# A nanobody against a bacterial TUDOR domain

A surface made of glycines, charged side chains and exposed backbone gives a binder little hydrophobic area to bury, and any polar group it covers gives up contact with water. This was the problem posed by a site on the bacterial hypervirulence associated protein TUDOR domain-containing protein. All structures and effects on binding described here were computed, and none was measured.

Target sequence: MTRRFDVGDHVSWNSEAGRVSGTISRVHTRDFTFRGRTRRASEDEPQYEIKSDRTDHVAVHKDGSLTRASGDG

Starting nanobody (VHH): EVQLVESGGGVVQPGGSLRLSCAASGFTISSYLTSWVRQAPGKGPEWVSSIFPYGGRTMYADSVKGRFTISRDNSKNTLYLQMNSLRPEDTALYYCAKDRGSDGGSIRSSQGTLVTVSS

Co-folded model of the target and the binder:
């Protein structure tokens, strides 16, 4: 079992700008298109769309890249 | 025990408005990140909006920005979602969620409140 997160969960990850956080906006369990590229996803290896806390940026990350975070902002 | 109870859903025409409420008990709503999430028929859940603790900063999904407003009333321990300019694609079961921070994932109600936008 590899899925630890659901839509609405607050998480953090490492970015080029340092440690950032956001709210999971969608969970992909099938292949999907993101910014013009096909991304692979499955029930066993989901990918998460995440709305950044501080910007309008949306990121996509695998389960192993994410850690739970508080919503302090 | 933490409980979240939604209300205010219904059937409206495109362009209409609704105000959803989420009455919270077992925690102080202003102390936690709280959110609205929706699930359209046959689709997976989609985050809609969040309001942060203490300062009350808000965030919105691109699909609802400019049309929906999240707020809370701390004296009633209640979260709100004002939905304006409703579209058929806003049709969904809406539920609220409370973040548990690093202790675990979000807690959300079991029922939700249904919003149907149809002409």
């Amino acid at each position: 079992m590899t899925r630890r997160f659901d839509v609405g969960d607050h998480v953090s990850w490492n970015s080029e700008a340092g440690r950032v956080s956001g709210t999971i906006s969608r969970v992909h369990t099938r292949d999907f298109t993101f910014r013009g590229r096909t991304r692979r996803a499955s029930e066993d290896e989901p990918q998460y769309e995440i709305k950044s806390d501080r910007t309008d940026h949306v990121a996509v990350h695998k389960d192993g890249s994410l850690t739970r975070a508080s919503g302090d902002g | 025990e933490v409980q979240l109870v939604e209300s205010g859903g219904g059937v409206v025409q495109p362009g209409g408005s609704l105000r959803l409420s989420c009455a919270a008990s077992g925690f102080t709503i202003s102390s936690y990140l709280t959110s609205w999430v929706r699930q359209a028929p046959g689709k997976g859940p989609e985050w809609v909006s969040s309001i942060f603790p203490y300062g009350g900063r808000t965030m919105y999904a691109d699909s609802v920005k400019g049309r929906f407003t999240i707020s809370r009333d701390n004296s009633k321990n209640t979260l709100y979602l004002q939905m304006n300019s409703l579209r058929p694609e806003d049709t969904a079961l809406y539920y609220c969620a409370k973040d548990r921070g690093s202790d675990g994932g979000s807690i959300r109600s079991s029922q939700g409140t249904l919003v149907t936008v149809s002409s």

Residues are numbered sequentially along each chain, without an antibody scheme. In the starting model, binder Trp47 formed a backbone hydrogen bond with target Ser25, while binder Val37 and Pro45 covered target Val7. Binder Glu46 and Asp62 made salt bridges to target Arg26 and Lys51, respectively, and binder Phe52 lay along the target's tail, Gly71 to Gly73. Each variant was built from, and compared with, the best design so far, called the template.

## The face opposite target Gly8, His10 and the tail

L33R was predicted to improve binding. Binder Leu33 had rested against target His10 and Gly71. Arginine kept both contacts and added a hydrogen bond to the backbone of target Gly8, probably because its long chain could supply packing surface while delivering a donor to a carbonyl. Binder Trp47 also reached Gly8, although binder Met59 left target Lys51 and Ser52. This variant became the template.

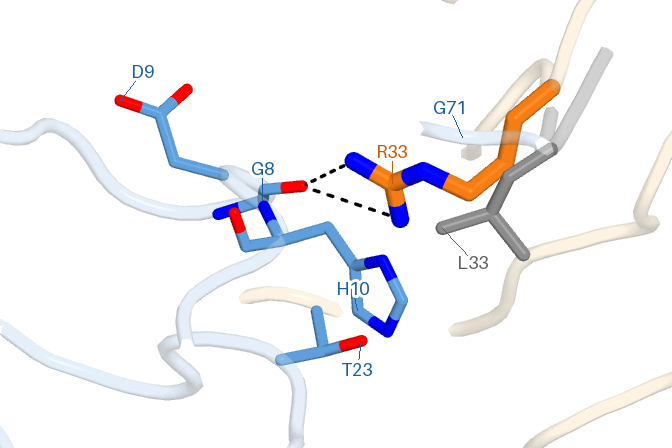
L33R beside target Gly8, His10 and Gly71, with the old side chain gray, the new one orange and target residues blue. Each close-up shows one of several predicted models, with close polar atoms joined by dashes; the text counts only contacts that most of the models share.

R33L+G105W+R108L was far inferior by the score. It removed the arginine that bonded to target Gly8 and put hydrophobic side chains where the binder had only grazed target Asp9, Arg68 and Val7. The model could not place this variant reliably, so no structural explanation could be drawn.

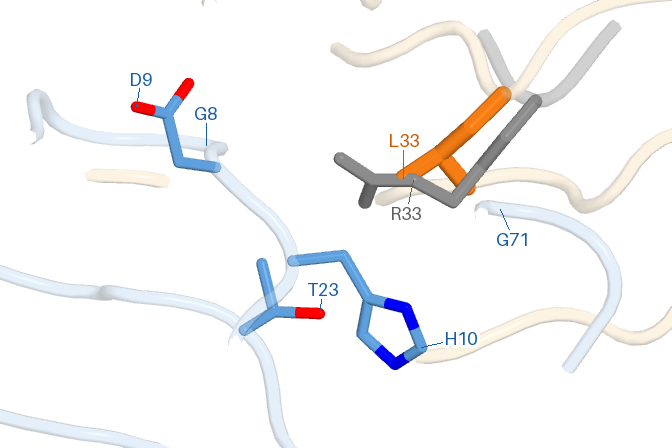
R33L with target Gly8, Asp9, His10, Thr23 and Gly71.

R33H+P53H+G104Y was predicted to impair binding severely. Binder His33 touched target His10 and hydrogen-bonded to Thr23, but the bond to Gly8 was gone. Binder His53 gained a bond to the target Gly71 backbone while losing proline's contact with Asp72, and binder Tyr104 merely brushed target Arg4. Binder Asp99 also approached the like-charged target Asp9. Any of the three mutations could have contributed.

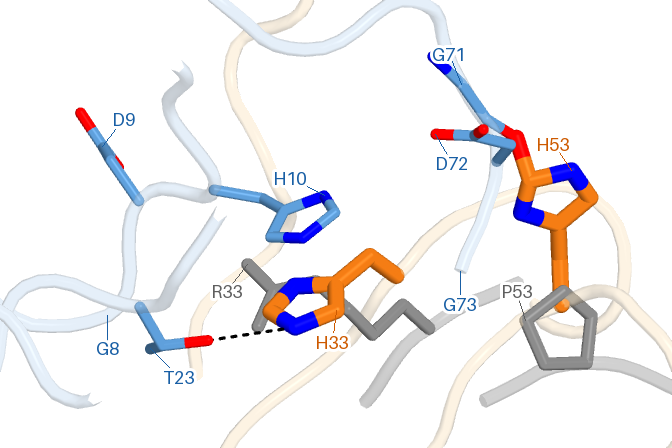
R33H and P53H near target Gly8, His10, Thr23 and the Gly71 to Gly73 tail.

A large predicted impairment also followed R33M+D103E. Binder Met33 retained contact with target Gly71 but lost His10 and the bond to Gly8. Neither acid at binder position 103 touched the target consistently, which made methionine, long but unable to donate a side-chain hydrogen bond, the likelier cause.

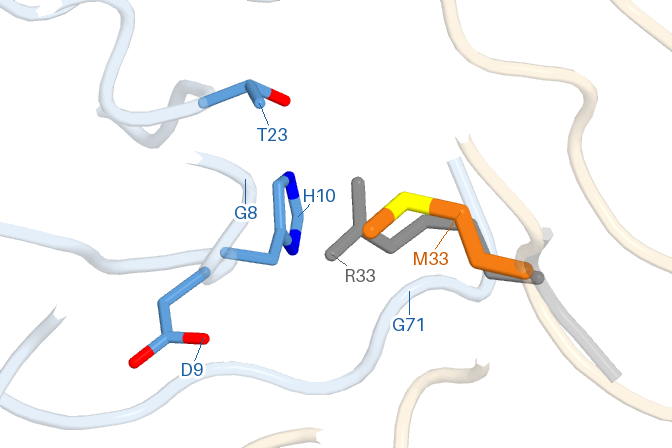
R33M facing target Gly8, His10 and Gly71.

F52Q+G104Q was inferior to the template by the score. The ring of binder Phe52 had spanned target His10, Gly71, Asp72 and Gly73, whereas glutamine offered only a hydrogen bond to the Asp72 backbone. Binder position 104 stayed at the fringe of target Arg68. A polar link appeared to be poor compensation for a broad, flat packing surface.

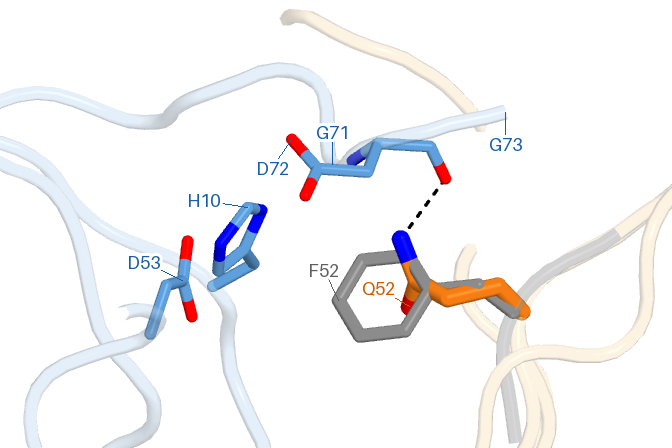
F52Q among target His10, Asp53, Gly71, Asp72 and Gly73.

On its own, R33Y was predicted to impair binding. Binder Tyr33 lay against target His10 and Thr23 and hydrogen-bonded to the latter, much as histidine had. The bond to target Gly8 disappeared, as did binder Trp47's contact there. This suggested that bonding to Thr23 could not replace reaching Gly8, and Arg33 stayed.

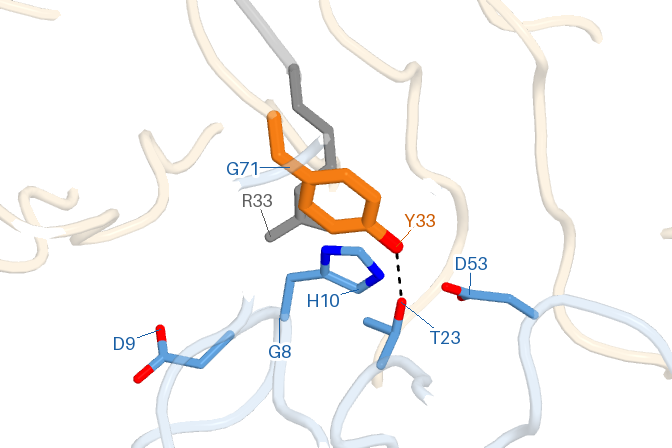
R33Y with target Gly8, His10, Thr23 and Gly71.

## Target Asp53, the Gly8 strand and the binder's CDR3 loop

M59Y+G105S+I107W left predicted binding about the same and was not carried forward. Binder Tyr59 leaned on target Asp53 as methionine had, binder Ser105 settled against target Arg68, and binder Trp107 found no lasting partner. Backbone hydrogen bonds appeared between binder Ser102 and target Gly71, and between binder Gly104 and target His10. The contacts did not explain why these additions brought no net benefit.

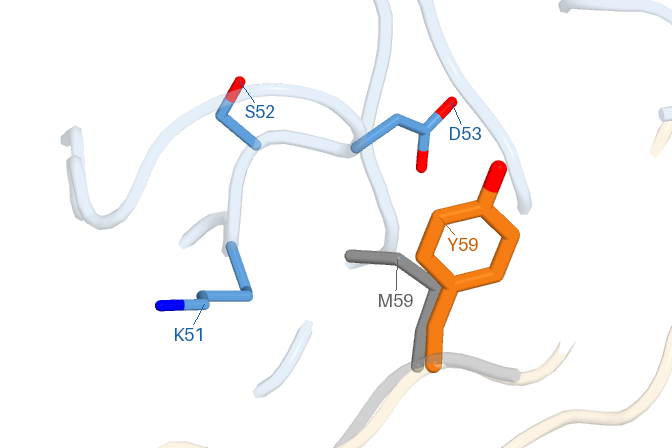
M59Y next to target Lys51, Ser52 and Asp53.

By the score, M59K was inferior. Binder Lys59 kept the contact with target Asp53 and added a hydrogen bond to its backbone, but formed no salt bridge. The contacts alone did not account for the decline. The cost of desolvating lysine, or of bringing its charge toward target Lys51, was a possible reason.

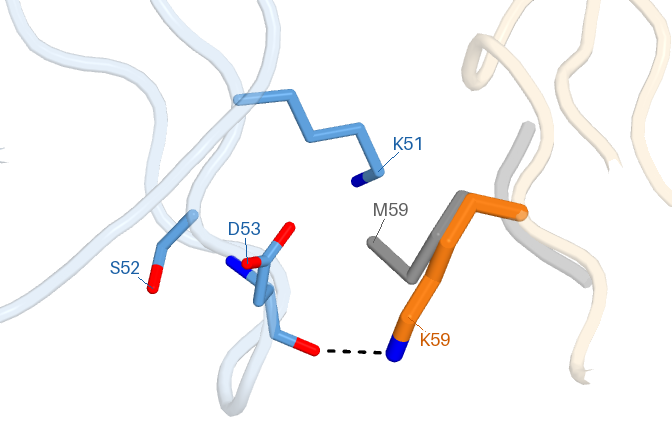
M59K beside target Lys51, Ser52 and Asp53.

I29V+R33G was predicted to impair binding greatly. Binder position 29 made no persistent contact before or after, while glycine at position 33 gave up the bond to target Gly8 and the packing against His10 and Gly71. That loss probably dominated, despite a hydrogen bond gained between binder Ser106 and target Asp9.

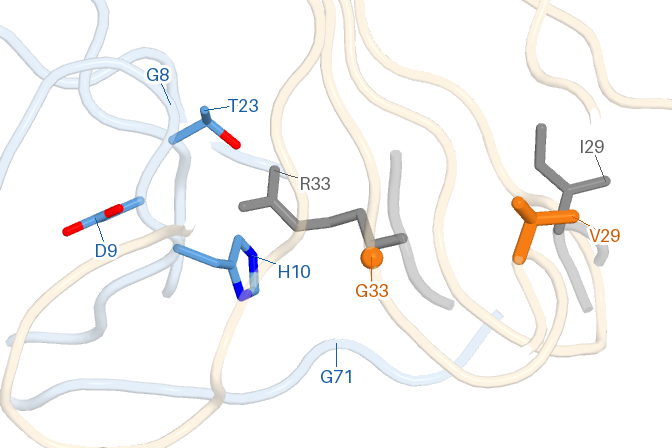
R33G and I29V, shown with target Gly8, His10 and Gly71.

S35L+G105S was superior by the score and joined L33R in the template. Binder Ser35 had scarcely reached target Gly8, but leucine packed against it, plausibly filling space left by glycine's lack of a side chain. Binder Ser105 touched the target only lightly, yet its neighbours engaged: Asp103 met target Arg68, and the backbones of Gly104 and Ser106 bonded to target His10 and Asp9, respectively. This variant did not separate the two mutations' contributions.

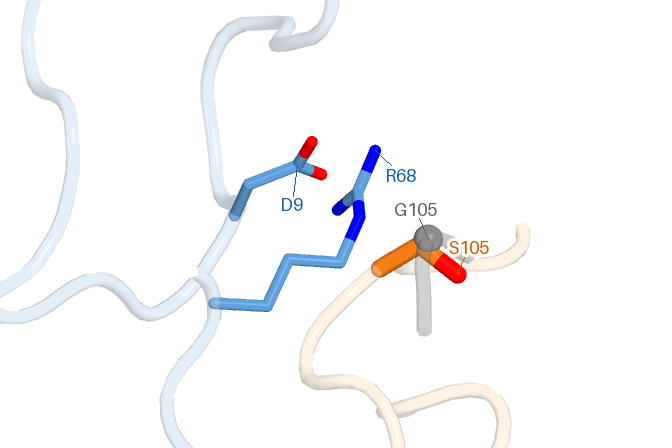
G105S near target Asp9 and Arg68.

With F52T+P53N+G104Y, predicted binding was impaired. Binder Phe52 and Pro53 had both rested on target Asp72 in this template, and their polar replacements hardly touched the tail. Binder Tyr104 packed against target Arg68 but lost glycine's backbone bond to target His10, and the binder Ser106 backbone released target Asp9. Glycine may have allowed a loop shape that tyrosine disfavored, though the lost tail contacts could have mattered as much.

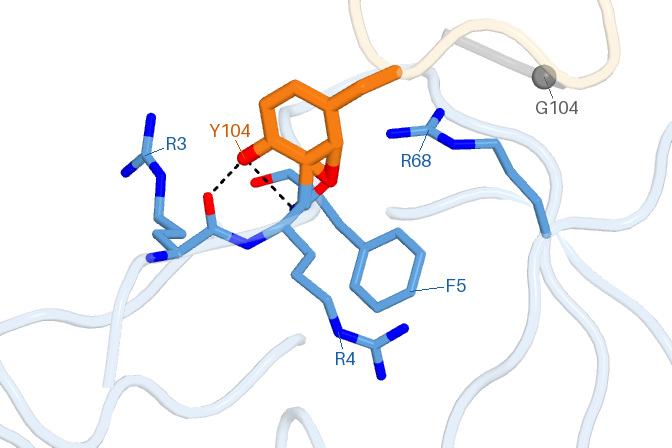
G104Y with target Arg3, Arg4, Phe5 and Arg68, the old binder laid onto the new pose.

L35I+G101Y was roughly level with the template by the score and was not kept. Binder Ile35 covered target Gly8 as leucine had, suggesting that either aliphatic shape could serve. Binder position 101 made no stable contact as glycine or as tyrosine.

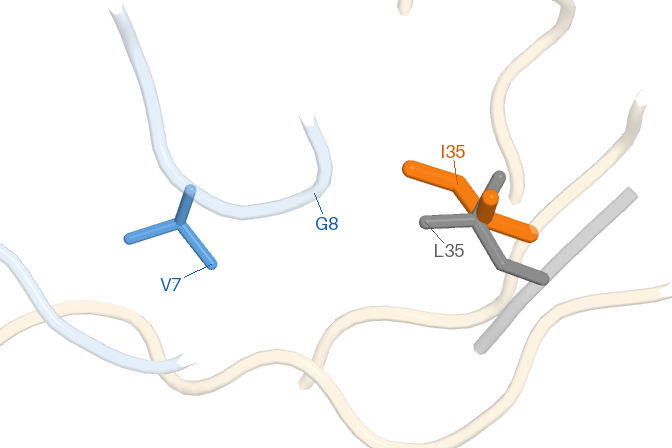
L35I opposite target Val7 and Gly8.

R33L+S105K was predicted to impair binding. Binder Leu33 touched target His10 but could not reproduce arginine's bond to Gly8, and binder Lys105 found no steady partner, even with target Asp9 nearby. The backbone bond from binder Gly104 to His10 was lost, and binder Asp99 moved close to the negative charge of Asp9. Both mutations were plausible contributors.

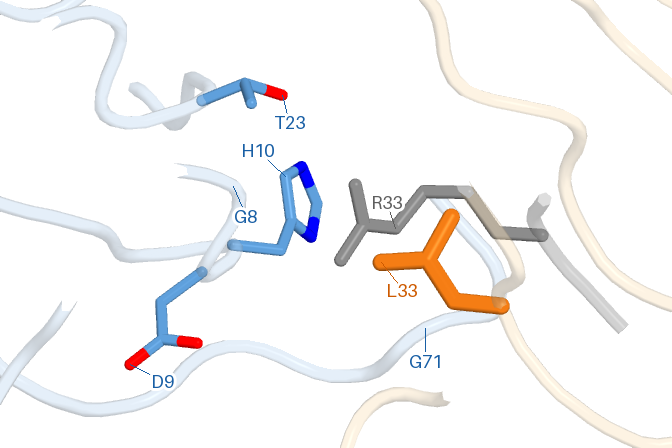
R33L alongside target Gly8, Asp9, His10 and Gly71.

I29V+M59Y+I107W was predicted to improve binding, and all three mutations entered the template. Binder Tyr59 took over methionine's contact with target Asp53, while binder Val29 and Trp107 had no consistent target contact. Elsewhere, binder Trp47 regained target Gly8, binder Asp62 packed against target Lys51, and binder Ser102 formed a backbone bond with target Gly71. Binder Arg57 and Asp103 lost contacts.

The benefit may have been indirect and could not be assigned to one mutation. M59Y and I107W had earlier been part of a neutral variant lacking Val29 and Leu35, so the surrounding sequence appeared to matter.

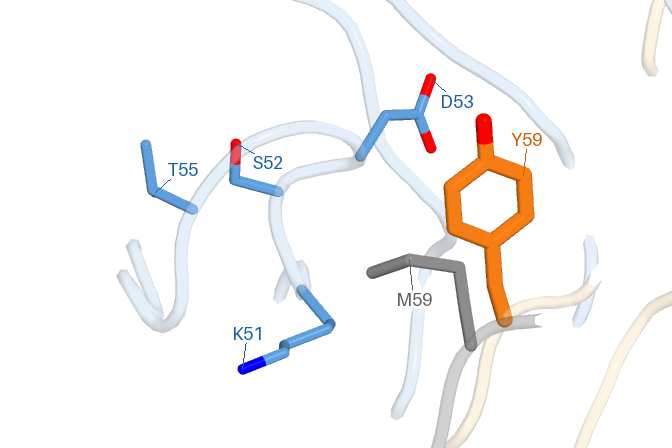
M59Y with target Lys51, Ser52, Asp53 and Thr55.

The reversion L35S was inferior by the score, so Leu35 remained. Serine lost the contact with target Gly8, and the backbone bond between binder Ser102 and target Gly71 also vanished. New packing of binder Arg33 on target His10 and binder Asp103 on target Arg68 did not make up the difference. This single mutation isolated a contribution from leucine, most likely through covering Gly8.

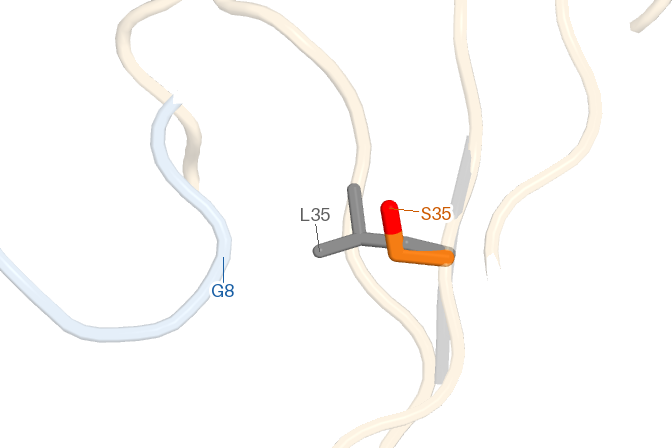
L35S across from target Gly8.

S105T+S106Y was predicted to impair binding sharply. Binder Ser106 had hydrogen-bonded to target Asp9 through both backbone and side chain. Tyrosine instead bonded to the target Val7 backbone and lay over Val7 and Gly8, while binder Val37 lost its contact with Val7. Binder Thr105 only skimmed target Arg68, and binder Ser102 released target Gly71. The large ring may have crowded a site suited to serine, although its effect was not isolated.

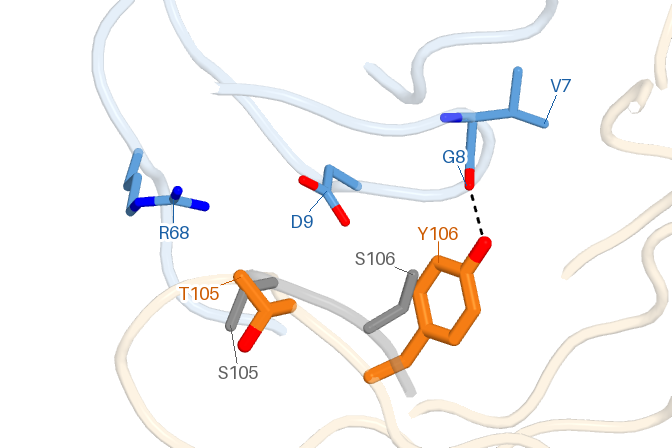
S106Y and S105T among target Val7, Gly8, Asp9 and Arg68.

## The interface as a whole

The best design carried I29V+L33R+S35L+M59Y+G105S+I107W. It was far superior to the starting nanobody by the score, and its interface was predicted with confidence.

Final sequence: EVQLVESGGGVVQPGGSLRLSCAASGFTVSSYRTLWVRQAPGKGPEWVSSIFPYGGRTYYADSVKGRFTISRDNSKNTLYLQMNSLRPEDTALYYCAKDRGSDGSSWRSSQGTLVTVSS

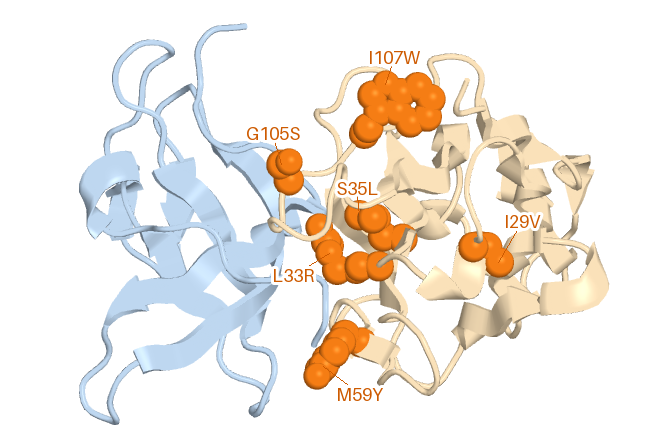
The final complex, with the target pale blue, the binder pale orange and side chains that differ from the start as orange spheres.

The predictions favored a binder that engaged target Gly8 in two ways, with arginine at position 33 bonding to its backbone and leucine or isoleucine at position 35 packing against it. They favored keeping binder Phe52 and Pro53 along the target's tail, and small residues in CDR3, where Gly104, Ser105 and Ser106 met target His10, Arg68 and Asp9, respectively. Methionine or tyrosine suited binder position 59 beside target Asp53. Binder Val37, Pro45, Glu46, Trp47 and Asp62 supplied further packing and salt bridges, but were never varied.

The predictions disfavored replacing binder Arg33, shrinking position 35 to serine and placing lysine at position 59. Polar replacements for Phe52 and bulky residues at binder positions 104 to 106 also appeared best avoided, although that evidence came only from variants with several mutations.